Biochemist: The target is a tetratricopeptide repeat protein from Rothia, possibly a single domain of it: TAWSKIRREKEIDPKTYAQAQLGLGTAYAESGKPDQAIKTWSSISHDDDPKTYADAQLNLGNTYDDLGKLDEAIKTWSSISHDDDPETYA

The starting nanobody, numbered sequentially along the chain, is: QVQLQESGGGLVQAGGSLRLSCAASGRTDYIIPDGWFRQAPGKEREFVAAITGRRGNAKYVDSVKGRFTISRDNSKNTVYLEMNSLKPEDTAVYYCGALVLRRNSEGEYYTEKYWGQGTQVTVSS

The predicted pose of the binder on its target:
């Protein structure tokens, strides 16, 4: 796919890599391939790009929820935290 | 900012029922799950139930399964906790909580956690 062709080594350009992986995971999900979407989005780390990581965690949580995996969904969404969050959900 | 307000608490005899409501205002952002927690005197706040905003998937602590039902009315931005077969051990202040997805002016997503003020539930034997 076009996303696979623009894939690059994380160590060289992690932000562009993260954005490409976000798009690829979205394409998998839209194609009815949630397991591949989960795998792709899970490859994105916070160090690659914090904004793209947050987007990926949102998508992961939503996909876990769509699959009925509530524990995984809540855990994933809870990982998207504000640096100075004044309250905790738990 | 999101504000949560609980209602529906009170005094009830063991075996009785109550329905708690948690109304939310300021929900211009996406609220991912809603939850109910409780705190008995001298104890830590404990999880009771949660429901997701997208699919309505629900989870309960074991001690309330089969007796409590969480539900949500998205048109009213309100989550409910129906509590049946109440026991003295259910006596606590009940708090609703929300995990809220927010977006800053640059379009970046983050989450924040909010709590309501609490509503007292007292179950007499």

Structural biologist: The structures are computer models, and every effect on binding is predicted from them rather than measured.

Biochemist: What happens with G35S, in the nanobody's CDR1?

Structural biologist: It comes out behind the starting design in the prediction. G35 only grazes the target's Y89, and with serine there the model finds no reliable binding arrangement. There may be little room for a side chain, but the contacts cannot confirm that. Glycine stays.

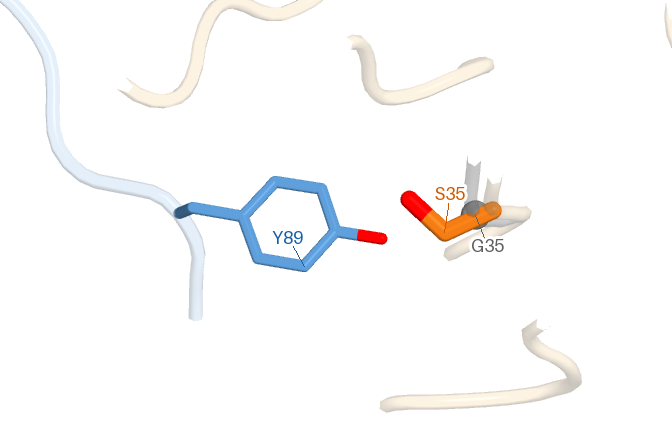
G35S is laid onto the earlier design's pose near target Y89, with the old side chain gray, the new one orange and target residues blue. Only one of the repeated predictions is pictured each time, with dashes for its possible hydrogen bonds; only those that persist from model to model count as bonds in the text.

Biochemist: And its neighbor, with D34T?

Structural biologist: That substitution is predicted to boost binding, so the variant becomes the incumbent, the design to beat. Neither aspartate nor threonine touches the target consistently, which leaves the gain unexplained by contacts. Removing a negative charge near an acidic target could help, as could a change in loop shape.

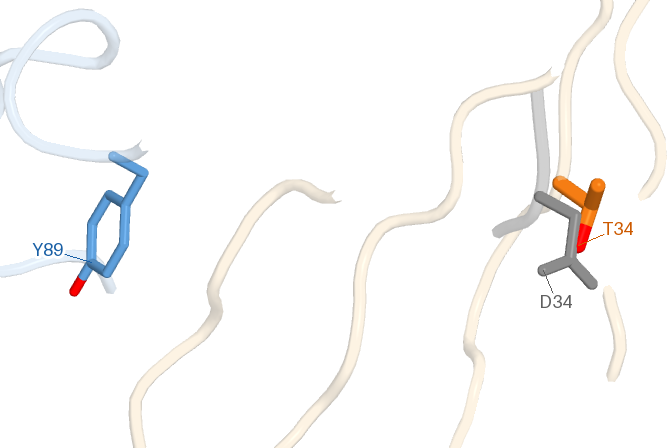
D34T is shown with target Y89.

Biochemist: How does E112Y/K113N fare in CDR3?

Structural biologist: It comes out behind in the prediction and is dropped. Neither original residue has a lasting target contact in the incumbent, yet the variant cannot be placed with confidence. The charged pair may support the loop's conformation, though I cannot tell which substitution matters.

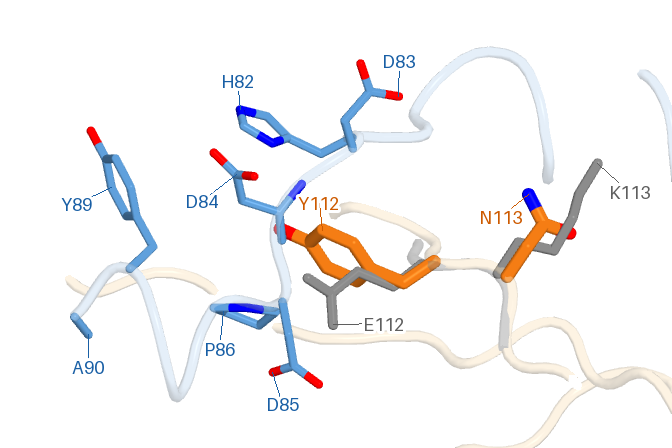
E112Y/K113N is shown beside target H82, D83, D84, D85, P86, Y89 and A90.

Biochemist: What about I32W/T52F, which puts aromatic rings in CDR1 and CDR2?

Structural biologist: The pair is predicted to diminish binding. W32 keeps the contact with target W77 and reaches Y89. F52 lies against L70, I74, W77 and Y89, but lacks threonine's hydrogen bond to D65. The pose shifts, and despite some new contacts, the nanobody's R55 loses its salt bridge to D66 and N57 its bond to the D65 backbone. The added bulk seems to disturb the polar interactions, and the incumbent stands.

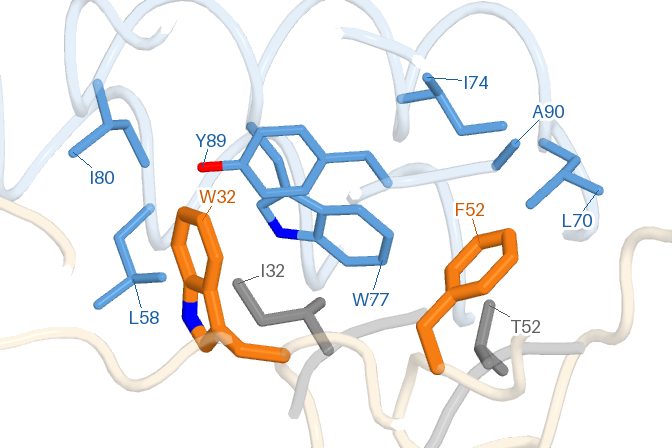
I32W/T52F is shown among target L58, L70, I74, W77, I80, Y89 and A90.

Biochemist: Then comes P33A/T111S, in CDR1 and CDR3.

Structural biologist: This variant comes out ahead in the prediction and takes over as incumbent. A33 retains proline's contact with target I74 while giving up W77. T111 hydrogen-bonds to the W77 backbone and rests on I80, whereas S111 bonds to the backbone at W77, S78 and I80. The nanobody's R54 also gains a bond to the N62 backbone, a salt bridge to D65 and contact with W77. Smaller residues may let the loops settle closer, but neither substitution can take the credit alone.

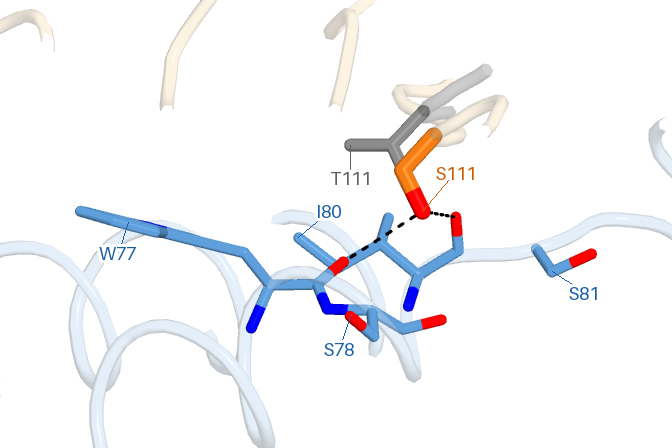
T111S is shown with target W77, S78, I80 and S81.

Biochemist: What does R55G/Y110F do, in CDR2 and CDR3?

Structural biologist: It is predicted to diminish binding sharply. R55 lies along target D65 and D66 and forms a salt bridge with D66, while glycine offers only a backbone hydrogen bond to D65. F110 keeps tyrosine's contact with S81 but loses H82. The nanobody's R54 also gives up its recent gains. Taking a positive charge off this acidic patch is a plausible cause, and a new salt bridge from R103 to target D55 does not make up for the losses. Neither change is kept.

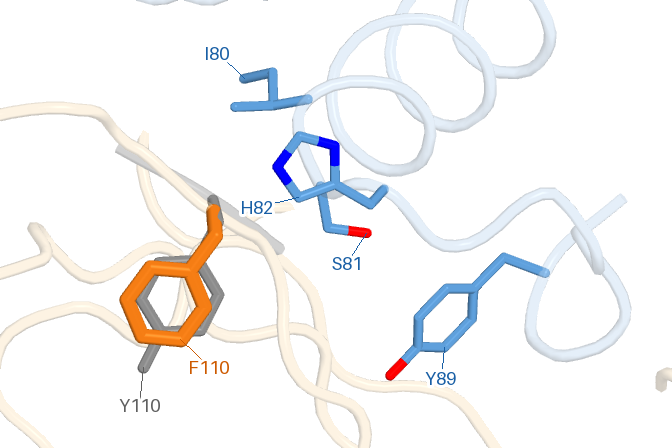
Y110F is shown with target I80, S81, H82 and Y89.

Biochemist: And Y109L by itself, in CDR3?

Structural biologist: It comes out about level in the prediction, so tyrosine stays. Y109 sits against target L58, and leucine reaches A54 and I80 as well. The nanobody's L101 gains contacts and R103 pairs with D55, but S111 loses its bond to the W77 backbone. These changes appear to cancel, suggesting that this hydrophobic spot does not require a ring.

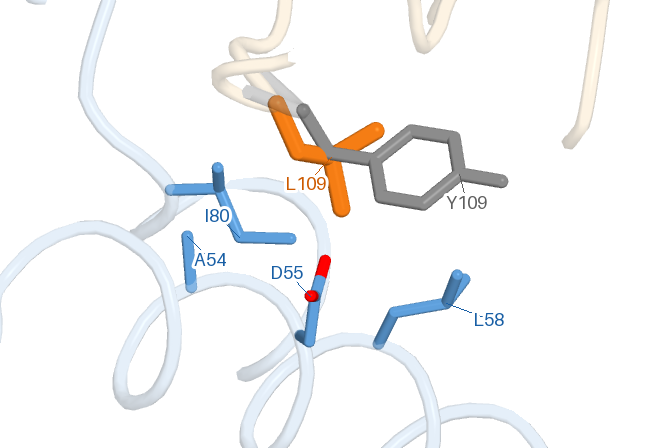
Y109L is shown with target A54, D55, L58 and I80.

Biochemist: How about R55W/Y110N?

Structural biologist: The prediction puts it far behind, and it is discarded. W55 touches and hydrogen-bonds to target D66 but cannot form a salt bridge. N110 bonds to the H82 backbone and loses S81, while the nanobody's S111 lets go of the W77 backbone. Both variants that remove R55 fare badly, consistent with a need for its charge, but both also replace Y110, so the effects remain entangled.

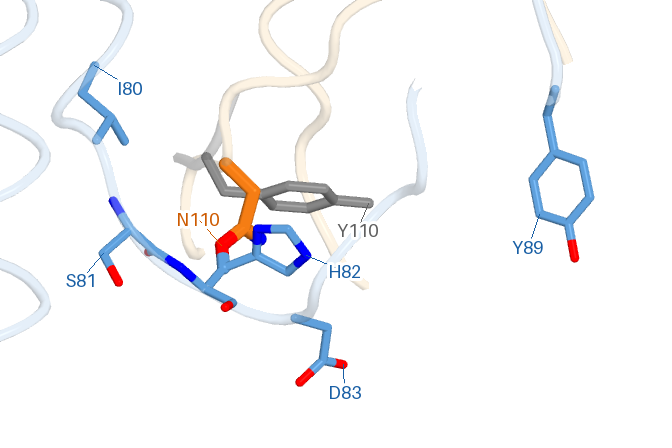
Y110N is shown with target I80, S81, H82, D83 and Y89.

Biochemist: What is the outcome for K59N/L101D, in CDR2 and CDR3?

Structural biologist: Predicted binding is greatly diminished, and the incumbent remains. K59 normally lies against target L70 and forms a salt bridge with D71, while L101 rests on L58. The variant yields no trustworthy pose, so its contacts are unknown. Losing a charge pair and putting a carboxylate against a leucine could each be costly.

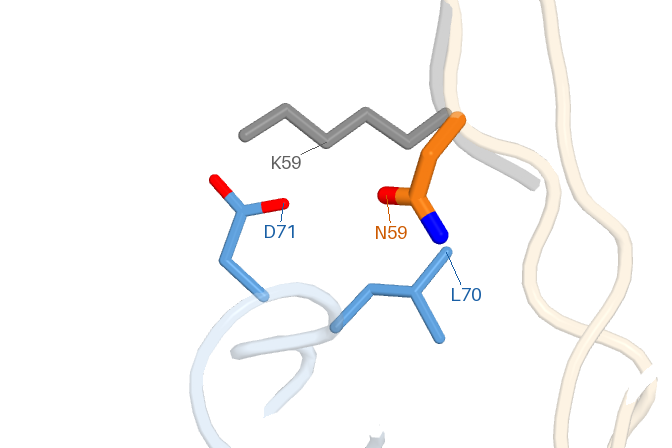
K59N is laid onto the earlier design's pose beside target L70 and D71.

Biochemist: And N57G/N104K, in the same two loops?

Structural biologist: That also comes out well behind in the prediction and is set aside. N57 hydrogen-bonds to target D65, including its backbone, whereas glycine merely brushes L70. Position 104 trades a faint contact with H82 for lysine lying against Y89. The nanobody's Y109 gains a bond to D55, but R54 loses its bond to the N62 backbone. I suspect the missing asparagine amide, though it is not tested alone.

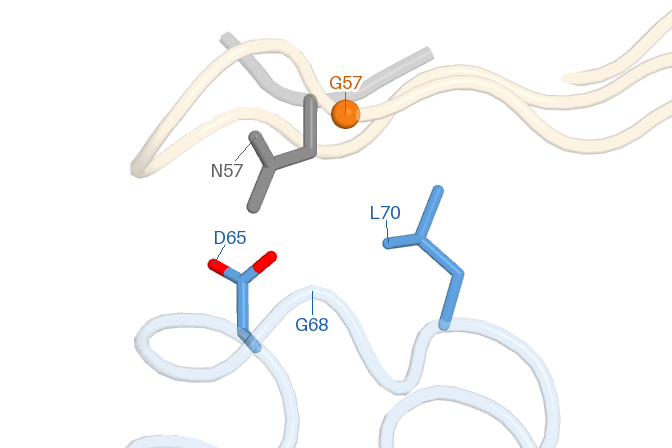
N57G is shown with target D65, G68 and L70.

Biochemist: R54K keeps the positive charge in CDR2. How does it compare?

Structural biologist: It is predicted to diminish binding, so arginine is retained. R54 forms salt bridges with target D65 and D66, bonds to the N62 backbone and lies against N62 and W77. Lysine makes only glancing contact with N62 and the aspartates. Charge alone seems insufficient here, probably because arginine's longer reach and broad guanidinium group engage the patch better.

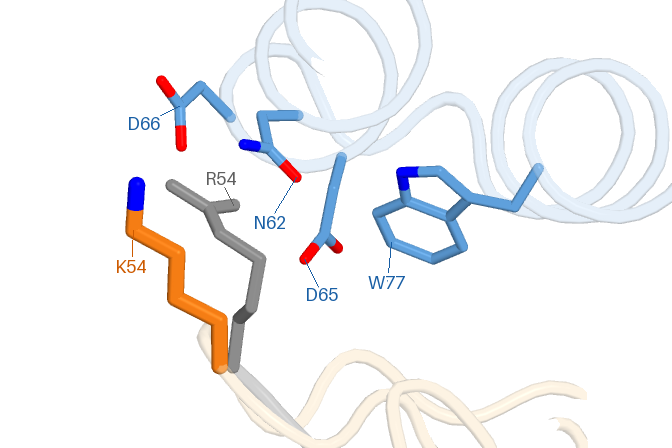
R54K is shown with target N62, D65, D66 and W77.

Biochemist: What about T52I/Y109M?

Structural biologist: It falls far behind the incumbent in the prediction and is not adopted. I52 touches target L70, I74 and W77 but has no hydroxyl for D65. M109 exchanges L58 for A54 and I80, and the nanobody's R54 loses its hold on N62 and its salt bridge to D65. Both replacements for T52 remove the hydrogen bond to D65, which suggests that it matters, although each comes with a second substitution.

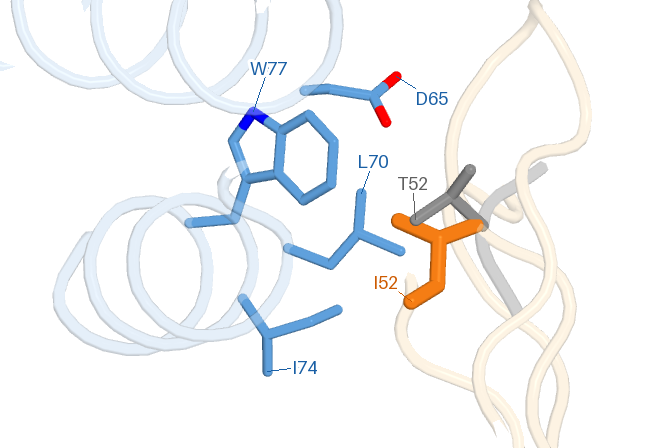
T52I is shown with target D65, L70, I74 and W77.

Biochemist: Next is I32L/S111T, which restores the original residue at 111.

Structural biologist: This pair is predicted to boost binding and becomes the incumbent. L32 rests on target W77, as isoleucine does. T111 keeps the bond to the W77 backbone and lies against I80, giving up serine's other hydrogen bonds. The nanobody's R54 loses its bond to the N62 backbone, its D65 salt bridge and its W77 contact. The contacts do not explain the gain, though leucine may fit the tryptophan better. Evidently those extra polar interactions are dispensable in the model.

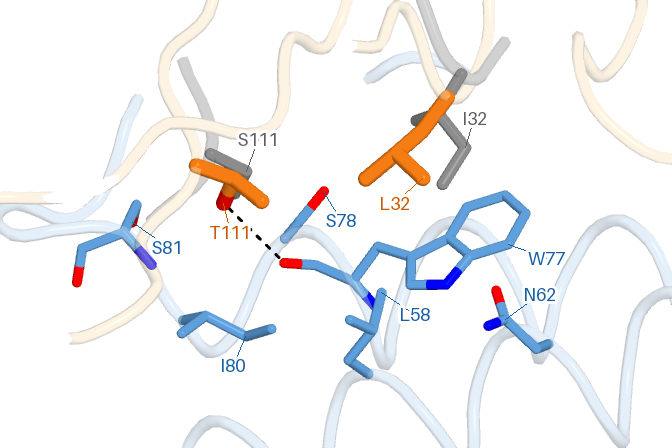
I32L/S111T is shown with target L58, N62, W77, S78, I80 and S81.

Biochemist: How does A50V/A98G do, in CDR2 and CDR3?

Structural biologist: Predicted binding is essentially unchanged, and both alanines stay. A50 just skims target L70 and I74, while valine meets I74 more fully. Position 98 has no regular target contact either way. The nanobody's A33 loses I74, L99 loses S78, and R103 approaches the similarly charged target K51, perhaps offsetting any benefit.

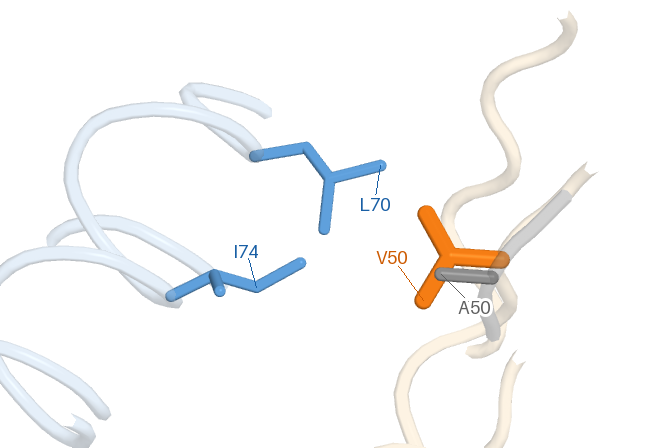
A50V is shown with target L70 and I74.

Biochemist: And A50K/L101Y?

Structural biologist: It comes out behind in the prediction, leaving the incumbent in place. K50 lies against target L70 and I74 and forms a salt bridge with D71. Y101 keeps L58 and adds I80, while the nanobody's L99 loses S78. These mostly added contacts do not account for the decline. Partly burying a lysine or crowding in a tyrosine might cost more than it returns.

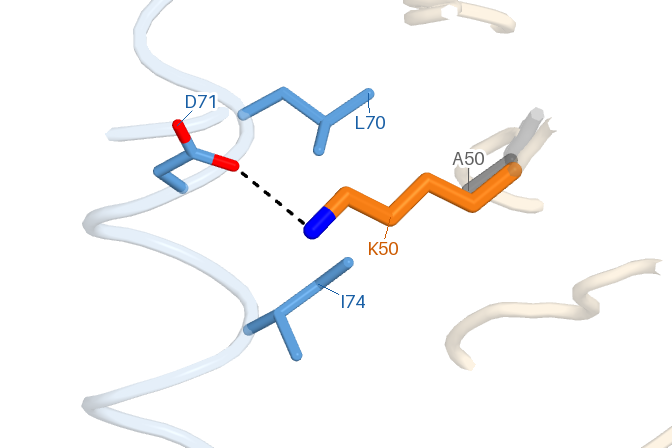
A50K is shown with target L70, D71 and I74.

Biochemist: What happens with A33Q in CDR1?

Structural biologist: It is predicted to diminish binding severely, so alanine stays. A33 sits against target I74, and with glutamine the model settles on no dependable pose. A long polar side chain probably suits this hydrophobic spot less well than compact alanine or proline.

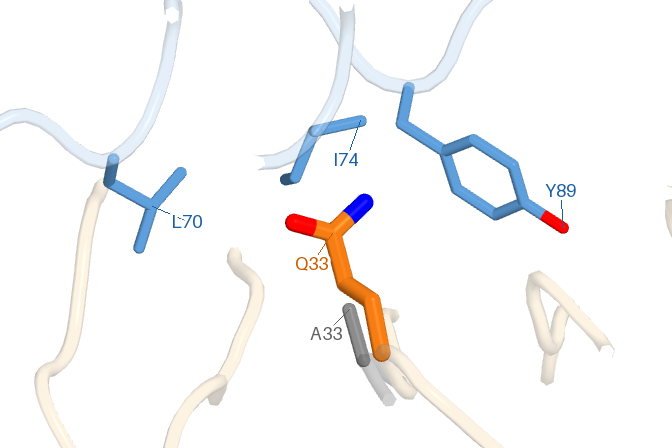
A33Q is laid onto the earlier design's pose near target L70, I74 and Y89.

Biochemist: Which design is best overall?

Structural biologist: The one carrying I32L/P33A/D34T, with position 111 back at threonine. It comes out far ahead of the start in the prediction, with a confidently modelled interface. Its sequence is: QVQLQESGGGLVQAGGSLRLSCAASGRTDYILATGWFRQAPGKEREFVAAITGRRGNAKYVDSVKGRFTISRDNSKNTVYLEMNSLKPEDTAVYYCGALVLRRNSEGEYYTEKYWGQGTQVTVSS

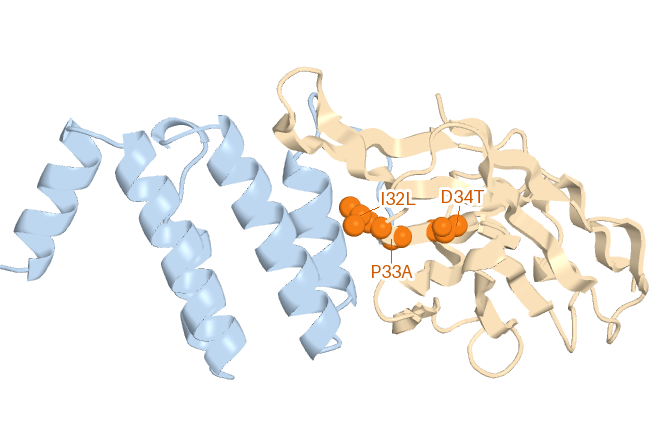
The final complex is shown with the target pale blue, the binder pale orange and side chains that differ from the start as orange spheres.

Biochemist: So what does this target want from a binder?

Structural biologist: The predictions favor a polar grip on its acidic patch, alongside modestly sized side chains on its hydrophobic helical surface. In CDR2, the nanobody's T52 and N57 donate hydrogen bonds to target D65, R54 and R55 pair with D66, and K59 pairs with D71. Only R54 is tested alone, and there arginine is preferred to lysine.

In CDR1, the predictions favor leucine at 32 against target W77, a compact residue at 33 against I74, threonine over aspartate at 34, and glycine at 35. In CDR3, L99 covers target W77 and S78, L101 and Y109 cover L58, E108 meets K51, Y110 meets H82, and T111 bonds to the W77 backbone beside I80. Leucine serves about equally well at 109.

They disfavor variants that strip CDR2 of its positive charges or hydrogen-bond donors, put bulky rings at 32 and 52 together, or set glutamine or charged side chains against the hydrophobic surface. Adding contacts does not in itself improve predicted binding.